# Mutating a minibinder against a DUF4259 protein

The target is a DUF4259 domain-containing protein, or possibly one domain of it, from a Planctomycetaceae bacterium. Its binding site combines helices and loops and is rich in charged side chains.

Target sequence: MGRWGTEPWANDPAADWLDELFDATRLVERVDDALELDLHDDIDEIRIAAHLLCTLGEAGLWPHGHLRRQVWVATSRLEAALSFRVDTNANLIASIREQVDKLQSLLR

The starting minibinder, 87 residues long: SRLEARLRELRGKIRFMQEYGPTPAQLDEVLNDFRALAREAGAEELIDAFERAVERASRSPERDDRALARLMSIFLDARSIFRRARQ

A model of the two together, with the target as the first chain:
Amino acid sequence: MGRWGTEPWANDPAADWLDELFDATRLVERVDDALELDLHDDIDEIRIAAHLLCTLGEAGLWPHGHLRRQVWVATSRLEAALSFRVDTNANLIASIREQVDKLQSLLR
Amino acid sequence: SRLEARLRELRGKIRFMQEYGPTPAQLDEVLNDFRALAREAGAEELIDAFERAVERASRSPERDDRALARLMSIFLDARSIFRRARQ
């Protein structure tokens, strides 16, 4: 019976429960699917998937074997959106830039 | 459709390289697949960017996560164009 910290995830029962949740929901694959949507037509879905990934990644809840790869994909997709949307609403551009900055901070 | 099957297959090859690291043969294979798709779609102007992304991914003897994610992103952008060209 393994416990290695006091955080909610730092024990075998919690880790097993989370693994089962990710398996049952296919959340890793569903985030991949969303990040791979069309930048022109589906930016809202891409942005919320990137936000979910970033939030759970910061909290230490995202499967470690997938986190870095998906964060790089999310970063690349949102950076492409910034290049694509140079004449879009300035507040939206700033918000997307903020997402990129947060995602990049996870990669350090 | 045949286009969608080829797009899924190419996406899968890139994903495999992200998971397990690329080999030169795998990079050559995805480059040739992309060239064929771009030529058939009349979108040959997209080949240069993909070639450069493959070249960047090939320069590291180890997995370069950023380069592979950029390769995937360029593929995904091109995929949208290939789908529209069919319409």

All structures and outcomes here are predictions from a structural model, unverified by experiment.

Helices 1 and 4 of the binder face the target. Each step makes one mutation in the best binder so far, called the parent, which stays in place unless the mutation improves on it.

## Step 1: Leu76His

How is Leu76His expected to bind relative to the parent? Probably far more weakly. The binder's Leu76, on helix 4, packs against target Glu36 and Arg77, and with histidine the binder has no reliable placement. A polar, flat ring may be a poor substitute for leucine against the hydrocarbon stems of these charged residues.

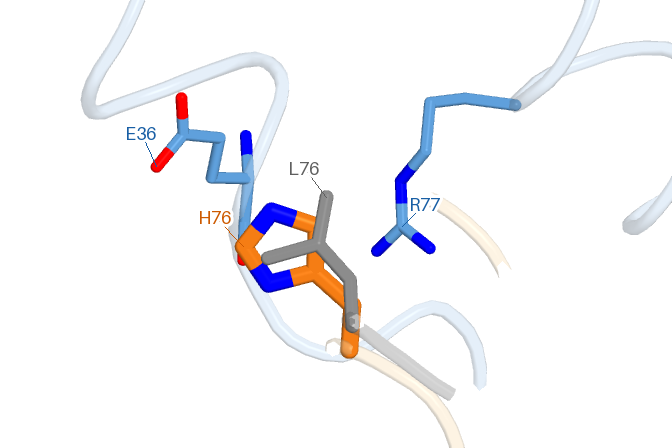
Leu76His overlaid on the parent's pose near target Glu36 and Arg77, with the old side chain gray, the new one orange and target residues blue. Each close-up shows one of several predicted models, with close polar atoms joined by dashes; the description keeps to bonds found in a majority of the models.

## Step 2: Asp65Tyr

Does Asp65Tyr make a stronger binder or a weaker one? A much weaker one, by prediction. The binder's Asp65, on helix 4, forms a salt bridge with target Arg68 and rests against target Trp72. Tyrosine removes the charge and adds bulk, either of which could explain why the docking becomes uncertain.

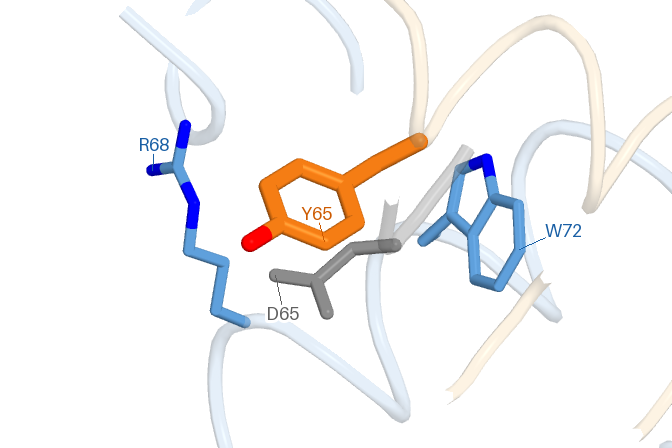
Asp65Tyr beside target Arg68 and Trp72.

## Step 3: Arg66Tyr

Would the binder do better or worse after Arg66Tyr? Worse, the prediction suggests. The binder's Arg66, also on helix 4, lies against target Trp72, and the variant finds no dependable binding position. Arginine can lay its flexible chain and positive charge over an aromatic ring, which a stiff tyrosine may fail to imitate.

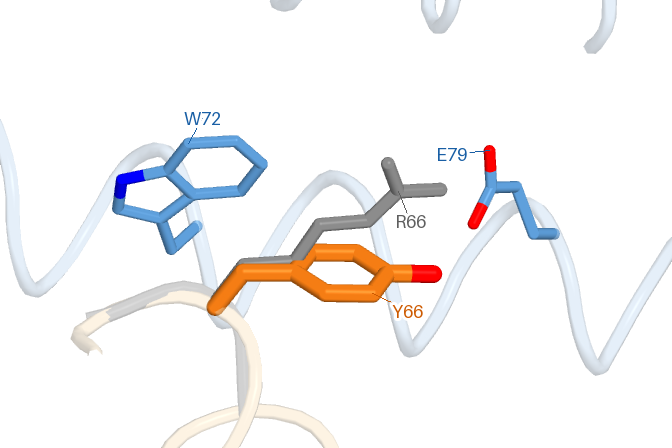
Arg66Tyr with target Trp72 and Glu79.

## Step 4: Arg79Lys

Is Arg79Lys worth making? Probably not, since binding is predicted to fall. From helix 4, the binder's Arg79 hydrogen-bonds to the backbone of target Glu36. Lysine keeps the charge, yet the complex is no longer well defined, so arginine's reach and hydrogen-bonding geometry seem to matter.

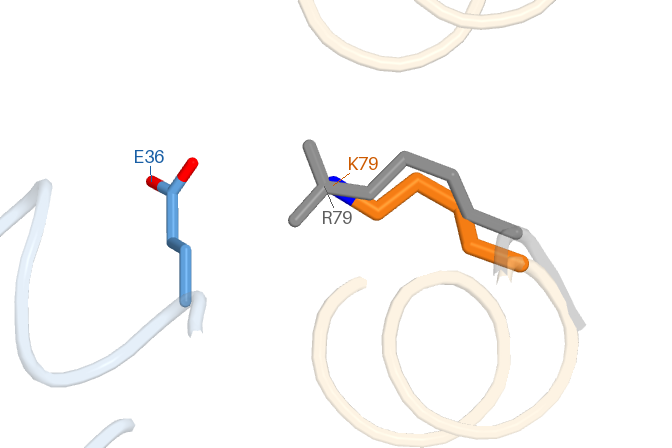
Arg79Lys next to target Glu36.

## Step 5: Arg15Gln

What is the expected effect of Arg15Gln? Binding is likely impaired. The binder's Arg15, on helix 1, pairs with target Asp32 and packs against target Arg69 despite their like charges. Glutamine keeps the packing and removes the repulsion, but gives up the salt bridge.

The binder's Arg11 and Arg79 gain bridges to target Asp32 and Glu36, respectively, apparently without compensating. Arg11 also nears the positive target Arg69, and the binder's Ala69 loses contact with target Val73.

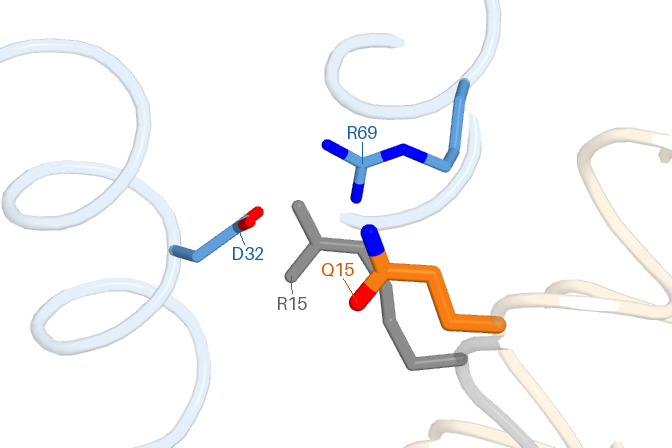
Arg15Gln with target Asp32 and Arg69.

## Step 6: Asp77Glu

Which describes Asp77Glu, a stronger binder or a weaker one? A far stronger one, as modelled, and it becomes the parent. The binder's Asp77, on helix 4, has a salt bridge with target Arg77. The longer glutamate loses it and only grazes target Ala80, while the binder's Arg84 gains packing against target His40. These contacts do not readily explain so large a gain.

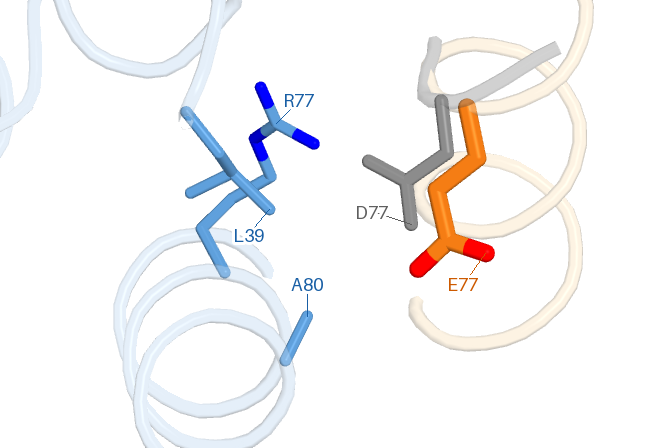
Asp77Glu among target Leu39, Arg77 and Ala80.

## Step 7: Arg11Lys

Would binding be better or worse after Arg11Lys? Neither; it is predicted to be similar, so arginine stays. At this helix 1 position, both side chains pack against target Glu36 and form a salt bridge with it, suggesting that either long cation serves. Elsewhere, the binder's Arg15 gains a bridge to target Glu36, its Glu77 meets target Leu39, and its Arg84 leaves target His40.

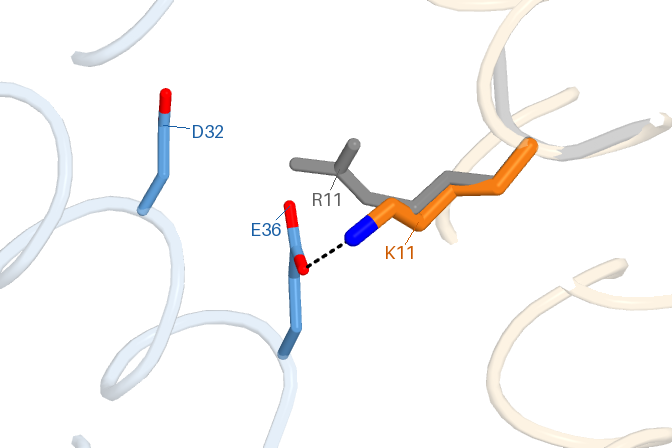
Arg11Lys near target Asp32 and Glu36.

## Step 8: Leu76Ser

Is Leu76Ser worthwhile? Probably not, as a large loss of binding is predicted. Small, polar serine offers little to replace leucine's packing against target Glu36 and Arg77, and the binder's placement becomes doubtful. As with histidine, the loss of a fitted hydrophobic side chain is a plausible cause.

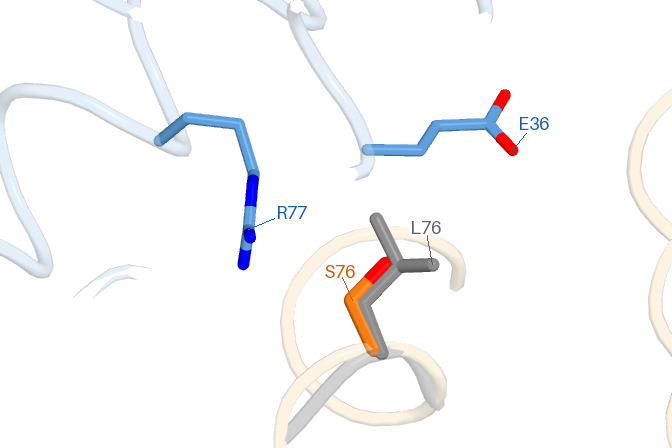
Leu76Ser superimposed on the parent's pose, with target Glu36 and Arg77.

## Step 9: Arg79Glu

How should Arg79Glu compare with the parent? Predicted binding is severely impaired, and no convincing docking emerges. Glutamate cannot donate arginine's hydrogen bond to the backbone of target Glu36, and it brings negative charge toward an acidic patch. That may be why it costs more than lysine does.

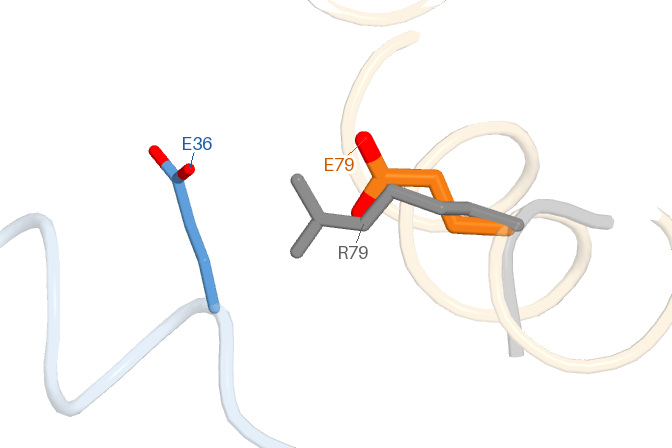
Arg79Glu laid onto the parent's pose beside target Glu36.

## Step 10: Arg15Leu

Is the Arg15Leu variant stronger or weaker than the parent? It is expected to be weaker. Like glutamine, leucine still packs against target Arg69 but cannot pair with target Asp32, which points to that salt bridge as the reason for arginine. The binder's Arg79 again gains a bridge to target Glu36, while its Ser80 loses a hydrogen bond to target Asp38.

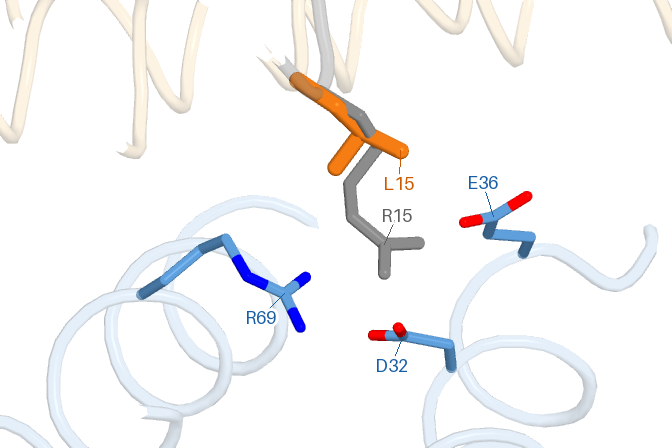
Arg15Leu with target Asp32, Glu36 and Arg69.

## Step 11: Asp65Glu

Would the binder hold on better or worse with Asp65Glu? Better, according to the prediction, and this is the new parent. Glutamate keeps aspartate's salt bridge to target Arg68 and its packing on target Trp72, and adds a hydrogen bond to that tryptophan. The extra methylene probably lets the acid reach both partners, while preserving the charge that tyrosine removes.

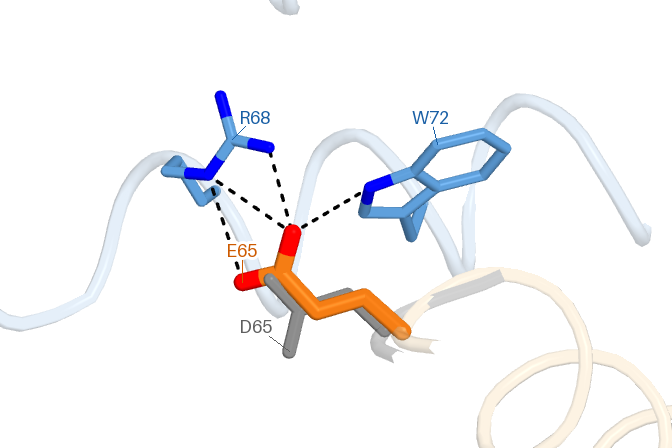
Asp65Glu beside target Arg68 and Trp72.

## Step 12: Arg70Lys

Is Arg70Lys worth adopting? Not for binding, where no real change is expected. Both side chains only brush target Ser76 from helix 4, so the swap probably has little to disturb. The binder's Glu77 picks up packing against target Leu39, with no evident benefit.

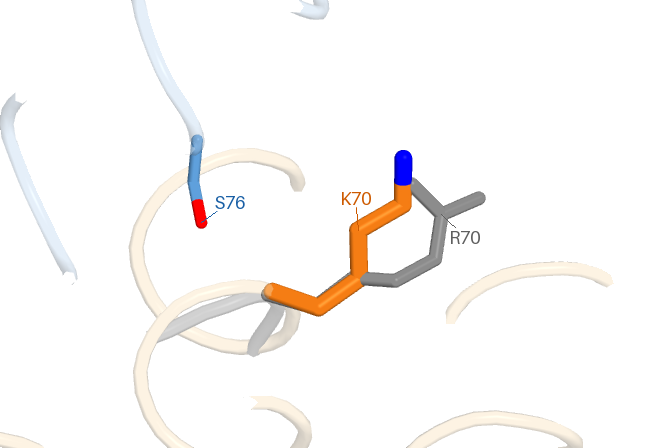
Arg70Lys near target Ser76.

## Step 13: Ala5Arg

What should Ala5Arg do to binding? It likely impairs it. Neither alanine nor arginine makes a lasting target contact from this spot early in helix 1, and the only gain is again the binder's Glu77 against target Leu39. The contacts leave the decline unexplained.

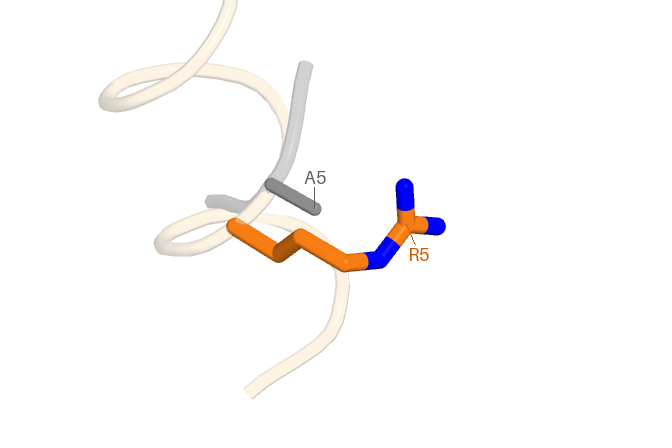
Ala5Arg, with no target residue close enough to draw.

## Step 14: Arg84Met

Does Arg84Met give a stronger or a weaker binder? A far weaker one is predicted. The binder's Arg84, near the end of helix 4, forms a salt bridge with Asp38 in a target loop. Uncharged methionine keeps no steady hold on the target, so that ion pair looks like an important anchor. The binder's Glu77 once more touches target Leu39, without rescuing the variant.

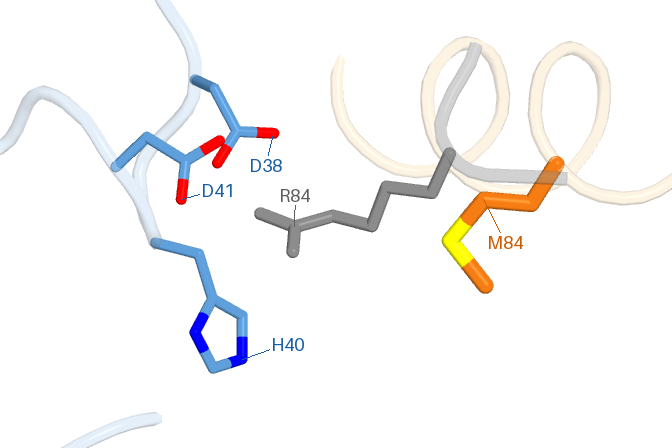
Arg84Met with target Asp38, His40 and Asp41.

## Step 15: Leu76Gly

Would binding be better or worse after Leu76Gly? Far worse, the model indicates, with no trustworthy arrangement of the complex. Glycine leaves no side chain to pack against target Glu36 and Arg77, and may also loosen helix 4. Histidine, serine and glycine all lack leucine's branched hydrocarbon, the likeliest shared cause.

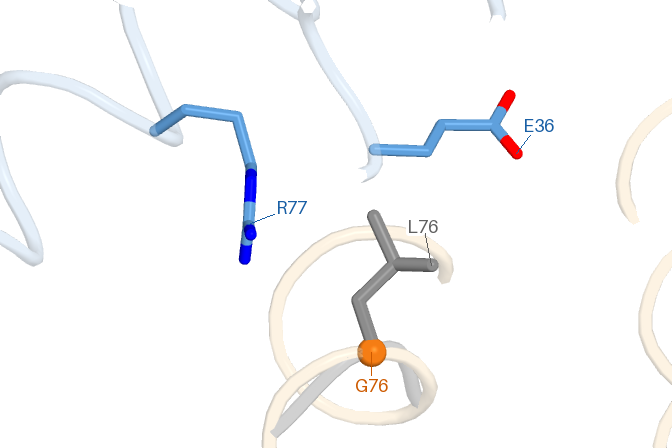
Leu76Gly overlaid on the parent's pose, with target Glu36 and Arg77.

## Step 16: Glu19Asp

Is Glu19Asp worth making? Probably yes: a gain in binding is predicted, and the variant becomes the parent. The binder's Glu19, on helix 1, hardly reaches target Arg69, whereas aspartate forms a salt bridge with it. The shorter side chain seems to position the same charge better, and may offset the repulsion between the binder's Arg15 and target Arg69.

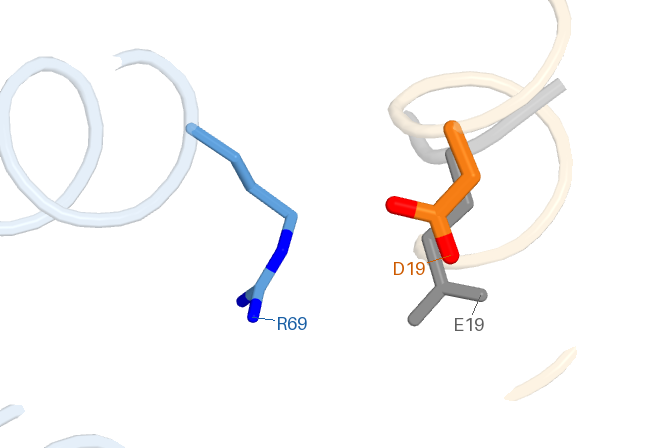
Glu19Asp next to target Arg69.

## Step 17: Arg11Gln

How is Arg11Gln expected to compare with the parent? Binding is likely reduced. Glutamine trades arginine's packing and salt bridge with target Glu36 for a hydrogen bond. The binder's Arg15 leaves target Asp32 and Arg69 to pair with target Asp33 and Glu36, and its Asp19 ends up near the like-charged target Asp32. Losing the charge at position 11 appears to unsettle this whole network.

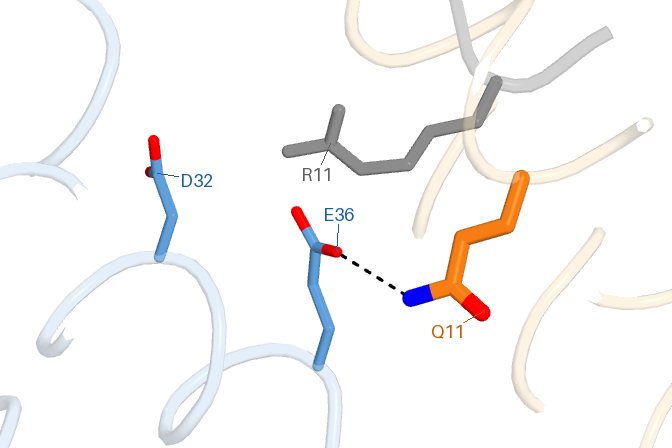
Arg11Gln near target Asp32 and Glu36.

## Step 18: Arg11His

Is the Arg11His binder stronger or weaker? Weaker, by prediction. Histidine packs against target Glu36 and hydrogen-bonds to it, but forms no salt bridge. The binder's Met72 gains packing on target Glu36, while its Arg15 loses packing on target Arg69 and its Glu65 lets go of target Trp72. Since lysine is tolerated and neither glutamine nor histidine is, positive charge seems to be the requirement.

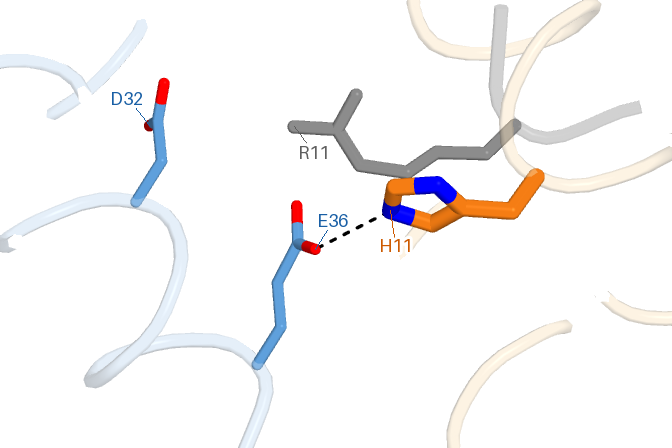
Arg11His with target Asp32 and Glu36.

## Step 19: Gln87Arg

Would the binder fare better or worse with Gln87Arg? Neither; predicted binding is similar, so glutamine stays. The binder's Gln87, in its terminal loop, has no steady target contact, whereas arginine forms salt bridges with target Asp38 and Asp41. Ion pairs from an exposed, mobile chain end may add little.

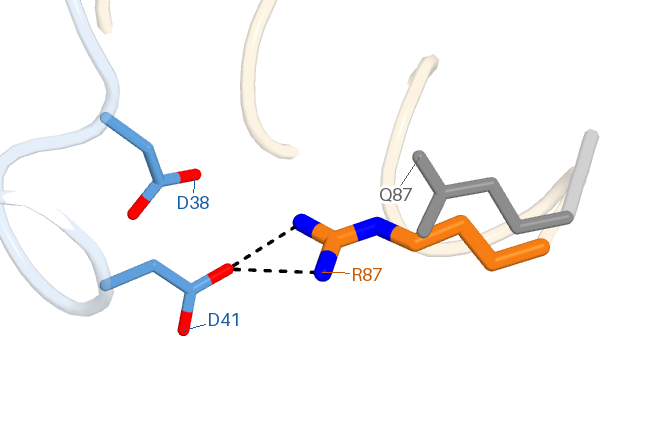
Gln87Arg beside target Asp38 and Asp41.

## The best design

The best design carries Glu19Asp + Asp65Glu + Asp77Glu. It is predicted to bind far better than the starting binder, and its interface is modelled with confidence.

Final sequence: SRLEARLRELRGKIRFMQDYGPTPAQLDEVLNDFRALAREAGAEELIDAFERAVERASRSPERDERALARLMSIFLEARSIFRRARQ

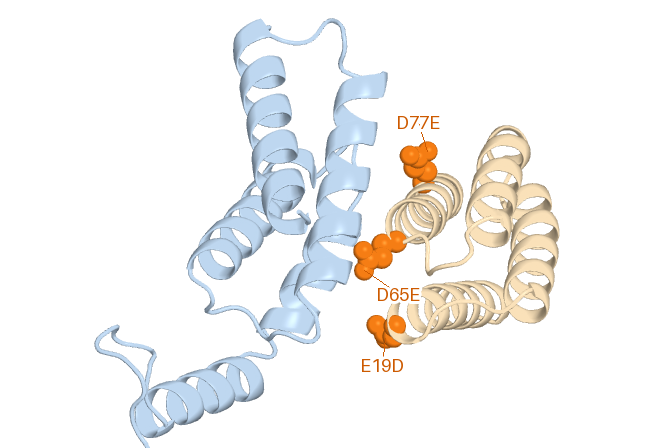
The whole final complex, with the target pale blue, the binder pale orange and the side chains that differ from the start as orange spheres.

## What this target wants from a binder

The predictions favor positive side chains facing the target's acidic patch. These are the binder's Arg15 for target Asp32, arginine or lysine at 11 for target Glu36, and Arg84 for target Asp38. Binder position 79 appears to need arginine specifically, to reach the backbone of target Glu36.

They also favor acids of the right length: the binder's Asp19 for target Arg69, and its Glu65 for target Arg68 and Trp72. Glutamate at binder position 77 gives the largest predicted gain, though the reason is unclear.

For packing, the predictions favor the binder's Leu76 against target Glu36 and Arg77, and its Arg66 against target Trp72. That arginine also pairs with target Glu79 in the final model. The binder's Gln18 rests on target Arg69 and its Ala69 on target Trp72 and Val73, though neither is tested by mutation.

In the binder, the predictions argue against polar residues or glycine at 76, tyrosine at 65 or 66, arginine at 5, and losing the positive charge at 11, 15, 79 or 84. Extra salt bridges from the binder's tip bring no expected gain.